# A minibinder against a PAS domain-containing protein from Dongia

The binder covers a mixed surface on this PAS domain-containing protein from Dongia. A strand offers exposed backbone for hydrogen bonding, leucines and a proline form a hydrophobic patch beside it, and arginines and aspartates lie around the edges.

Target sequence: MIEVTPPGDPDWLVQMPADVQALYRYWDARRGARRMPARSDLDPAEMKPYLAGLMLIDVVPDERLYVYRLVGTREVALRGMDPTGRPVEGNTIHPDSSHALRNYDQVVLSQAPWYDNTPFLAADQRIMSLEAIFLPLSTNGEDVDKILVYAAYQSVDPMPDVSLSW

Starting design, an 87-residue minibinder: MSERRAVVIAYDDEPLVQVRLDGGEVAGLFEFDEPPAELSDEELADLVREALAELGIEASSIRVVLLGDDEPYSPSDAEDSPPIEPR

Structure prediction before any mutation:
Amino acid sequence: MIEVTPPGDPDWLVQMPADVQALYRYWDARRGARRMPARSDLDPAEMKPYLAGLMLIDVVPDERLYVYRLVGTREVALRGMDPTGRPVEGNTIHPDSSHALRNYDQVVLSQAPWYDNTPFLAADQRIMSLEAIFLPLSTNGEDVDKILVYAAYQSVDPMPDVSLSW
Amino acid sequence: MSERRAVVIAYDDEPLVQVRLDGGEVAGLFEFDEPPAELSDEELADLVREALAELGIEASSIRVVLLGDDEPYSPSDAEDSPPIEPR
Repeated sequence: MIEVTPPGDPDWLVQMPADVQALYRYWDARRGARRMPARSDLDPAEMKPYLAGLMLIDVVPDERLYVYRLVGTREVALRGMDPTGRPVEGNTIHPDSSHALRNYDQVVLSQAPWYDNTPFLAADQRIMSLEAIFLPLSTNGEDVDKILVYAAYQSVDPMPDVSLSW
Repeated sequence: MSERRAVVIAYDDEPLVQVRLDGGEVAGLFEFDEPPAELSDEELADLVREALAELGIEASSIRVVLLGDDEPYSPSDAEDSPPIEPR
């Protein structure tokens, strides 16, 4: 049995960066009464402020499972390379690909939004908090065929007063 | 003298167009008035060249890769596409 579609905002949403909250509310509005919107229900003009931090992931029916379809400029810069067309496995910003793949697996299995704020060591040796939301998309309403990902990222301040989830 | 080579990646049903510069650096995600599937490669290249020029980037060549909705992009697709020169 698939978990019941929530009627309102997830409990974790109010603690998230403002841009993550805004994108979740846009996705939620576009799905209406359905469990998930299709990619075609989302208008890029309405997501323009977020495009640099956006990725669109294909869910494919082969061993790759998840393939980068569209990758925003901030996501490329943080990686130091453009992962478009490559599998997510082995090409994630988090050095442990299996952690990132569990996020995609959870979104596909639940057919509901997923959020990850796990700290990680970026390629430039800064400690970052991911602050990423994973939003499932479905053309047929039964299978997740794409995942919209937005990462707000927060660098961990070395000052002792910074309180971030690790 | 920001002369760059650009690759335009577009999909039939995707209004967002990805533009990559020399060696895979991404210039951005763009949306134009007409979907990529309704444009010739030359028309899309003209729009991208104009958009890059507004960012201060002059593309010396543009390669256009237009894929079907179910076709994943491969880096070799760009190498196989002929460059489109400015008019």

Every structure and outcome here is computed, and none has been measured in an assay. Each mutant is built from the best design so far, called the reference, and compared with it. Mutations are always in the binder.

## The target strand and the loops that meet it

The mutation E14Y changes a binder loop glutamate that forms a salt bridge with target Arg39 and packs on target Leu70. The mutant is predicted to associate far less readily than the reference. It has no reliable pose, so its contacts are unknown. Tyrosine cannot supply a negative charge, and losing the partner for Arg39 is a plausible cause.

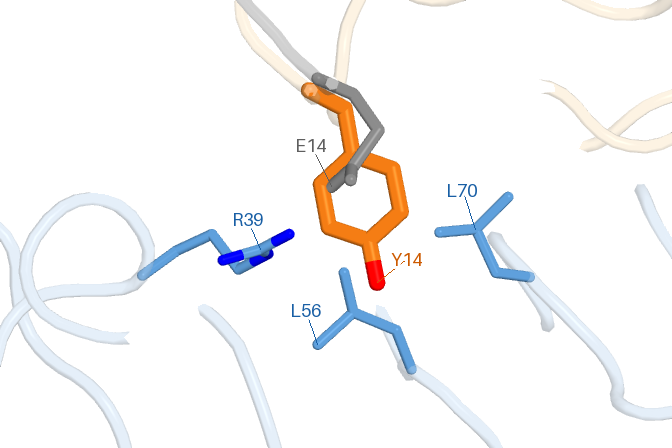
E14Y overlaid near target Arg39, Leu56 and Leu70, with the old side chain gray, the new one orange and target residues blue. Throughout, dashed lines are the polar contacts of just the one model drawn; the description keeps to bonds found in a majority of the models.

Next, E14Q is paired with E31I. Binder Glu31, also in a loop, packs on target Pro44 and lies near the like charge of target Asp43. Set against the reference, this mutant's predicted binding is far worse. It cannot be placed with confidence. Glutamine keeps the shape of Glu14 without its charge, which again points to the salt bridge, although Ile31 may share the blame.

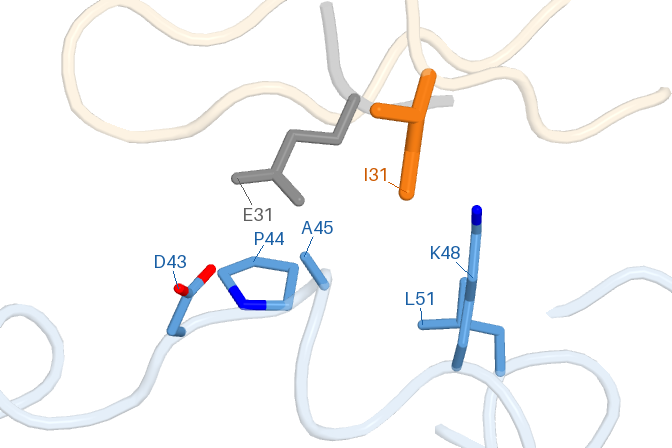
E31I beside target Asp43, Pro44, Ala45 and Leu51.

Q18N shortens a side chain on the binder's second strand. Gln18 hydrogen-bonds to the backbone of target Val71 and to target Asp82 and Thr84. Think of Q18N as a downgrade to predicted binding. No trustworthy pose emerges, but asparagine carries the same amide on a stalk one carbon shorter, so it probably lacks the reach.

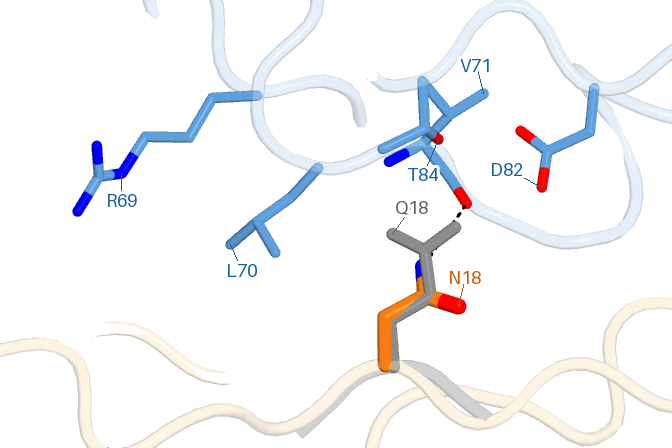
Q18N with target Val71, Asp82 and Thr84.

P72Y and Y73N alter neighbors in a loop toward the binder's C terminus. Pro72 only grazes target Arg64, while Tyr73 packs on target Thr84 and Gly85. The likely effect is that modelled binding gets weaker. The pose is uncertain. Asparagine may be a poor replacement for a broad ring lying on the target's loop, but the two mutations cannot be separated.

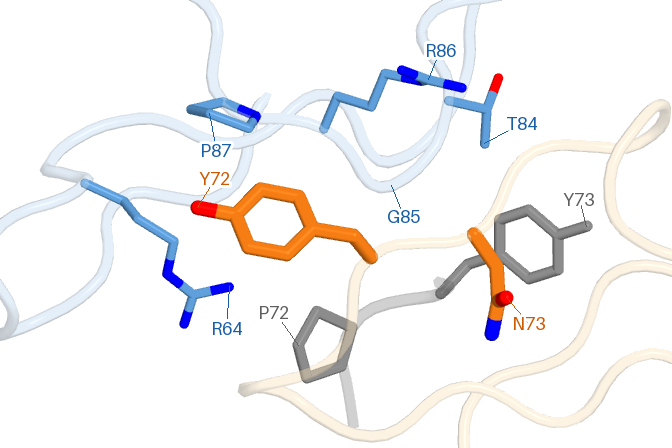
P72Y and Y73N near target Arg64, Thr84 and Gly85.

E14L and D69Q replace two loop acids. Glu14 pairs with target Arg39, and binder Asp69 makes both a salt bridge and a backbone hydrogen bond with target Arg69. The mutant is expected to associate less readily than the reference. Its position is unresolved, though the loss of two partners for arginine is a reasonable explanation. The starting design remains the reference.

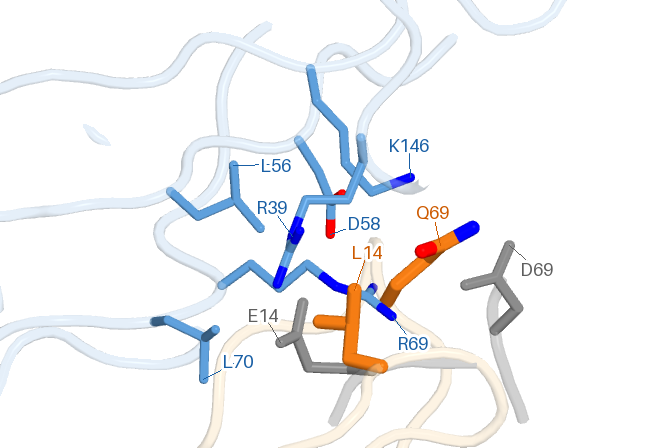
E14L and D69Q overlaid near target Arg39, Arg69 and Leu70.

## The hydrophobic patch and its surroundings

L29M falls on the binder's third strand, where Leu29 only brushes target Leu51, Leu70, Val71 and Gly72. Its predicted binding is judged far better than that of the reference. Met29 packs on target Pro44, Met47, Leu51, Leu54 and Leu70, so a longer, flexible, unbranched side chain seems to reach into a patch that leucine only skims. The pose also shifts: binder Tyr11 trades its backbone partner, target Arg69, for Gly85, and binder Glu14 leaves target Leu70. This mutant becomes the reference.

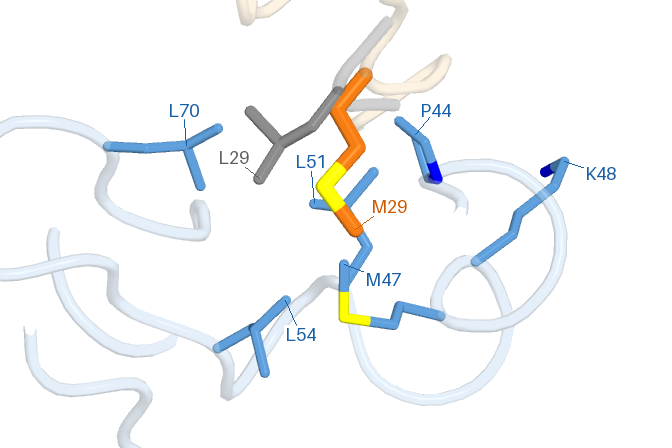
L29M overlaid among target Pro44, Met47, Leu51, Leu54 and Leu70.

A27R and D70E change two marginal binder positions. Ala27, on the third strand, lightly touches target Lys48 and Leu51, and the loop residue Asp70 just reaches target Arg64. Think of the pair as a large downgrade to predicted binding. There is no dependable pose, and such faint contacts do not explain the loss, though an arginine near Lys48 could bring crowding and repulsion.

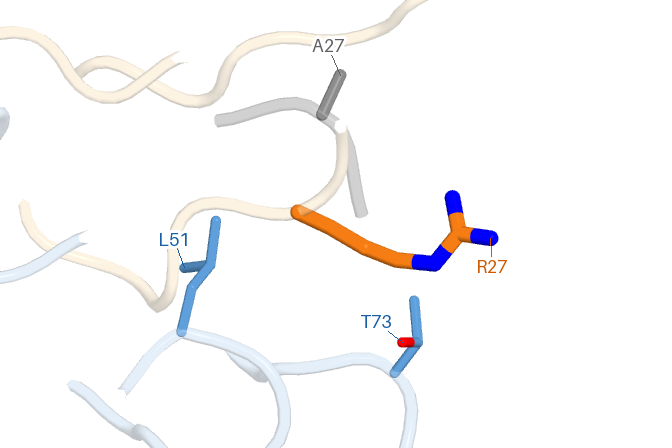
A27R overlaid near target Leu51 and Thr73.

E31F replaces a binder glutamate that, in the current pose, packs on target Pro44 and forms a salt bridge with target Arg39. The likely effect is that modelled binding gets much weaker. The mutant finds no convincing placement. A bulky nonpolar ring may be ill suited to this charged border of the patch.

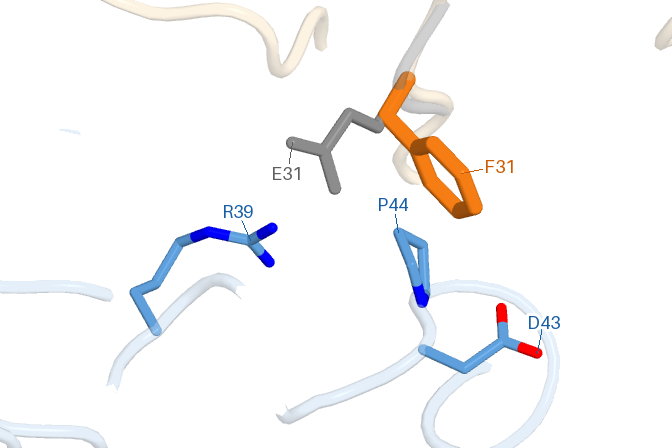
E31F overlaid beside target Arg39, Asp43 and Pro44.

G24Y and D69F put rings into two binder loops. Gly24 skims target Thr73. Asp69 now forms salt bridges with target Arg64 and Arg69 and a backbone hydrogen bond with Arg64, while lying near the like-charged target Asp58. The mutant is predicted to associate far less readily than the reference. With no clear pose, either the lost salt bridges or the lost flexibility of glycine could be responsible.

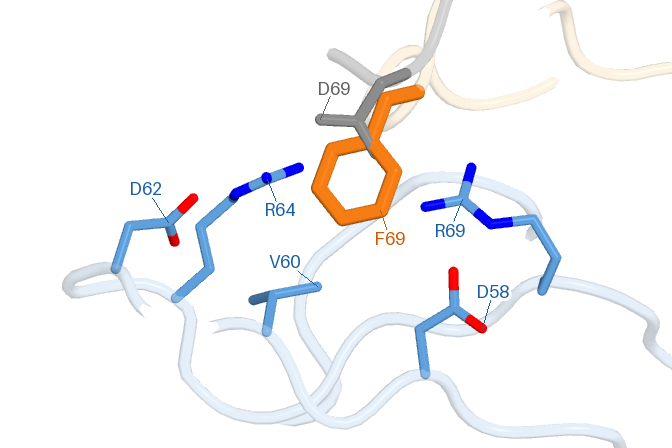
D69F overlaid near target Asp58, Arg64 and Arg69.

M29F changes the binder methionine that packs on target Pro44, Met47, Leu51, Leu54 and Leu70. Compared with the reference, its predicted binding is far worse. Phe29 keeps most of these contacts but loses Leu54 and gains Arg39, while binder Leu16 comes off target Pro44 and Leu70. The rigid ring apparently disturbs neighboring packing that methionine accommodates, so being hydrophobic is not enough here.

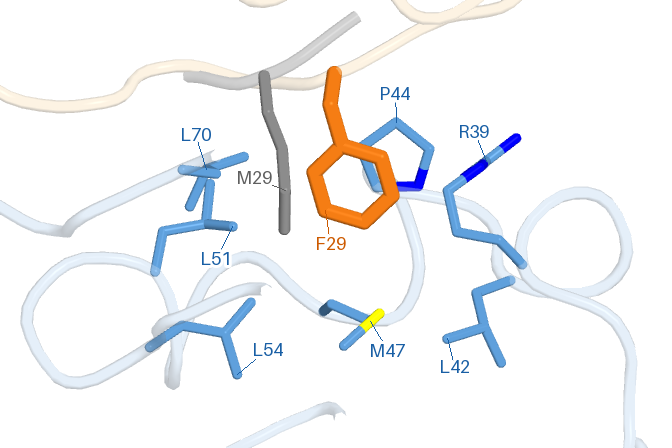
M29F among target Arg39, Pro44, Met47, Leu51, Leu54 and Leu70.

The next mutant combines M29F, at the same patch, with Y11M on the binder's first strand. Tyr11 packs on target Arg69, Thr84 and Gly85 and hydrogen-bonds to the Gly85 backbone. Think of the combination as a downgrade to predicted binding. Met11 retains only the packing on Arg69 and Gly85, and binder Leu16 again leaves target Pro44 and Leu70. The loss is smaller than with M29F alone, perhaps because binder Asp13 gains a salt bridge with target Arg69.

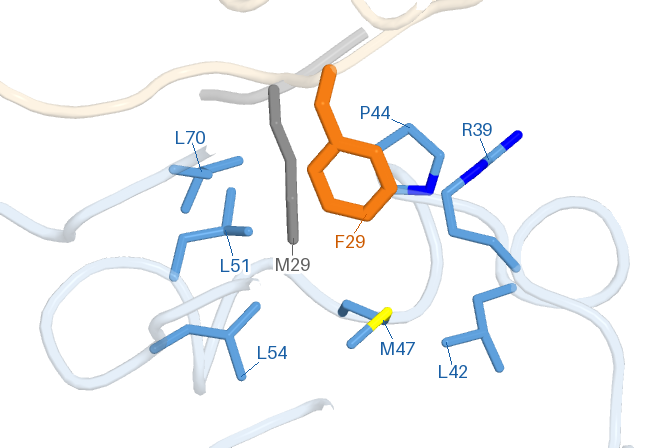
M29F in the double mutant, with target Pro44, Met47, Leu51 and Leu70.

F30A and Y73Q remove two binder rings. Phe30, on the third strand, has only slight contact with target Pro44. Tyr73 packs on target Asp82 and Thr84, with a backbone-to-backbone hydrogen bond to Thr84. The likely effect is that modelled binding gets much weaker. No firm pose results. Replacing Tyr73 with an amide again accompanies a loss, but Phe30 may also support the binder's own fold.

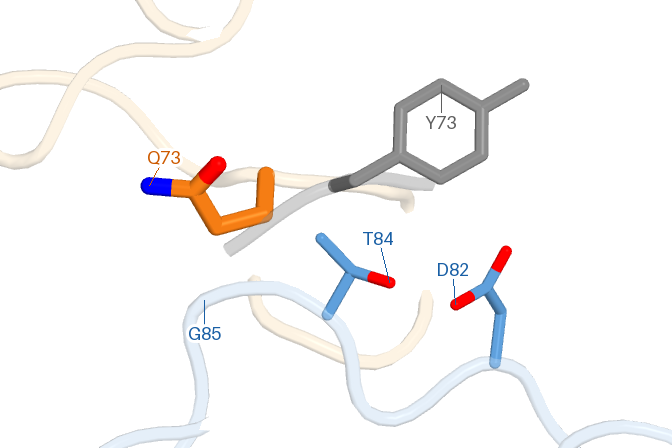
Y73Q overlaid beside target Asp82, Thr84 and Gly85.

L16F and E25V both lie in binder loops. Leu16 packs on target Pro44 and Leu70, whereas Glu25 hardly touches target Thr73. The mutant is expected to associate far less readily than the reference. Its binding mode is undetermined. Phenylalanine may be too large for a patch shared with binder Met29, although E25V is not tested separately.

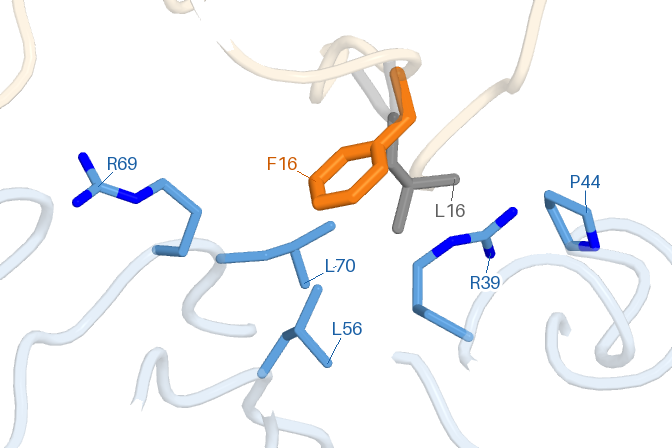
L16F overlaid near target Arg39, Pro44 and Leu70.

## The rim and the polar network

V26S is paired with D69E. Binder Val26, in a loop, packs on target Leu51 and Thr73, and Asp69 bridges target Arg64 and Arg69 close to Asp58. Weighed against the reference, predicted binding is better. The pose shifts, with Ser26 packing on target Thr73 and Val76 and Glu69 making just a backbone hydrogen bond to target Arg69. Binder Asp13 now forms a salt bridge with that arginine, Tyr11 regains its bond to the arginine's backbone, and Glu14 moves away from target Asp58 and back onto Leu70. The gain may come from this overall reseating, and neither mutation can be credited alone. Both are carried forward.

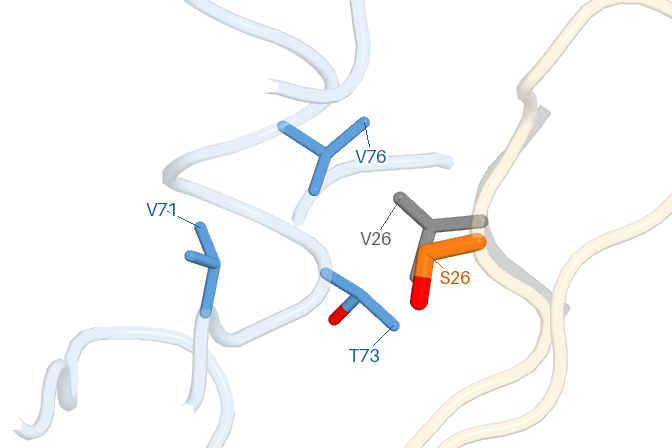
V26S overlaid beside target Val71, Thr73 and Val76.

I9P and Y11S alter the binder's first strand. Ile9 grazes target Thr84, while Tyr11 packs on target Arg69 and hydrogen-bonds to its backbone. Think of these mutations as a large downgrade to predicted binding. The complex cannot be modelled reliably. Serine lacks tyrosine's reach and proline tends to break strands, so either could be at fault.

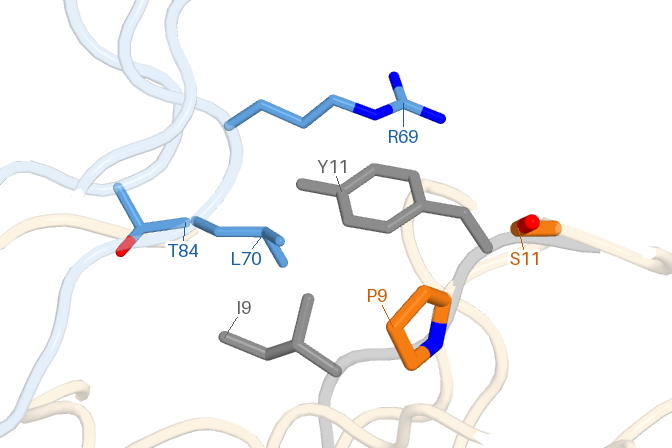
I9P and Y11S overlaid near target Arg69, Leu70 and Thr84.

E31F returns in the new background, where binder Glu31 packs on target Pro44 and sits near target Asp43. The likely effect is that modelled binding gets weaker. Phe31 removes the like-charge pairing and packs on target Pro44, Ala45 and Leu51, so the contacts do not account for the result. More packing does not guarantee a better prediction.

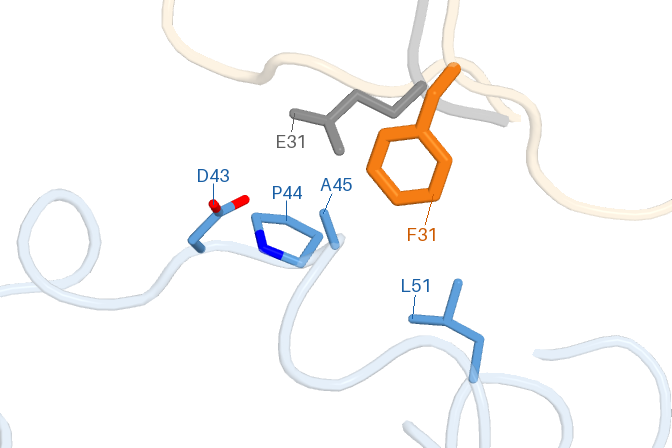
E31F beside target Asp43, Pro44, Ala45 and Leu51.

P72E changes a binder loop proline that only skirts target Arg64, Val67 and Gly85. The mutant is predicted to associate more readily than the reference. Glu72 forms a salt bridge with target Arg64, which lost its bridge to binder position 69 in the last pose shift. Supplying that charge partner probably explains the gain, and this mutant becomes the reference.

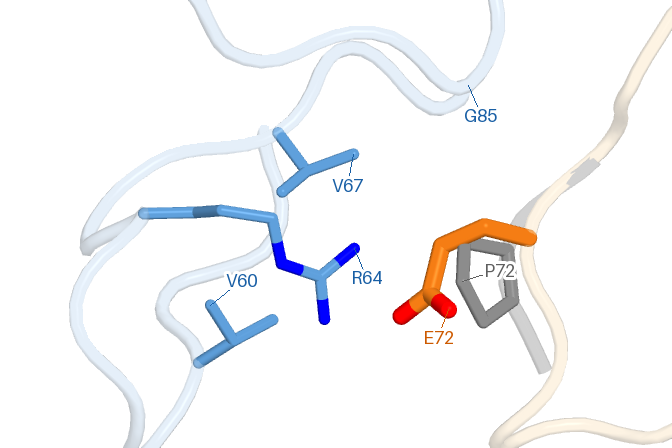
P72E with target Val60, Arg64, Val67 and Gly85.

R20M is combined with S26D. Binder Arg20, on the second strand, packs against and forms a salt bridge with target Asp82, and hydrogen-bonds to target Thr84 and the Val71 backbone. Ser26 packs on target Thr73 and Val76. Predicted binding is judged far worse than that of the reference. Met20 keeps only the packing on Asp82, and Asp26 loses Val76. Dismantling the arginine's polar network seems the larger cost, though neither mutation is isolated.

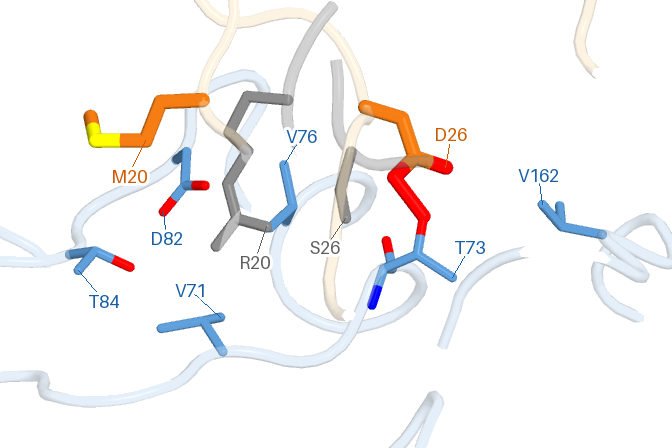
R20M and S26D near target Val71, Thr73, Val76, Asp82 and Thr84.

## What this surface asks of a binder

The best design carries V26S, L29M, D69E and P72E. It has a confidently modelled interface and is predicted to bind far better than the starting design.

Final design: MSERRAVVIAYDDEPLVQVRLDGGESAGMFEFDEPPAELSDEELADLVREALAELGIEASSIRVVLLGEDEEYSPSDAEDSPPIEPR

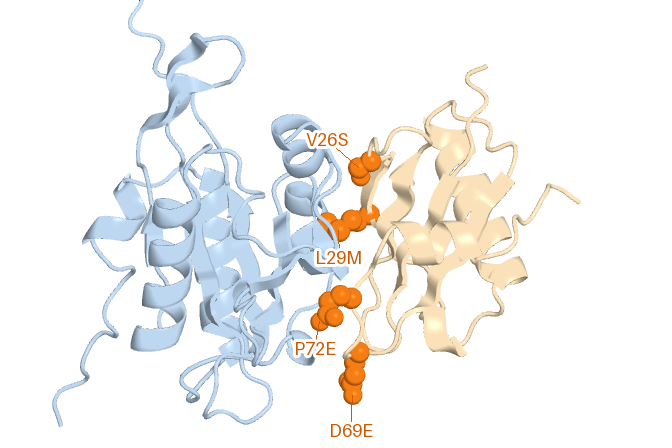
The final complex, with the target pale blue, the binder pale orange and side chains that differ from the start as orange spheres.

At the hydrophobic patch, the predictions favor aliphatic side chains: methionine at binder position 29, which finishes on target Leu51 and Leu70, with Leu16 alongside. Along the target's Arg69 to Val71 backbone, they favor hydrogen-bonding groups with enough reach, supplied by binder Tyr11, Gln18 and Arg20.

Around the edge, they favor complementary charges. Binder Glu14 meets target Arg39, Asp13 meets Arg69, Glu72 meets Arg64, and Arg20 meets Asp82. Binder Tyr73 rests on target Thr84, while Ser26 and Glu69 are supported only as a pair.

The predictions argue against phenylalanine at binder positions 29 and 31, shortening Gln18, and removing the charge of Glu14. On the weaker evidence of double mutants, they also discourage enlarging Leu16, neutralizing position 20 or 69, and replacing Tyr11 or Tyr73 with smaller polar residues.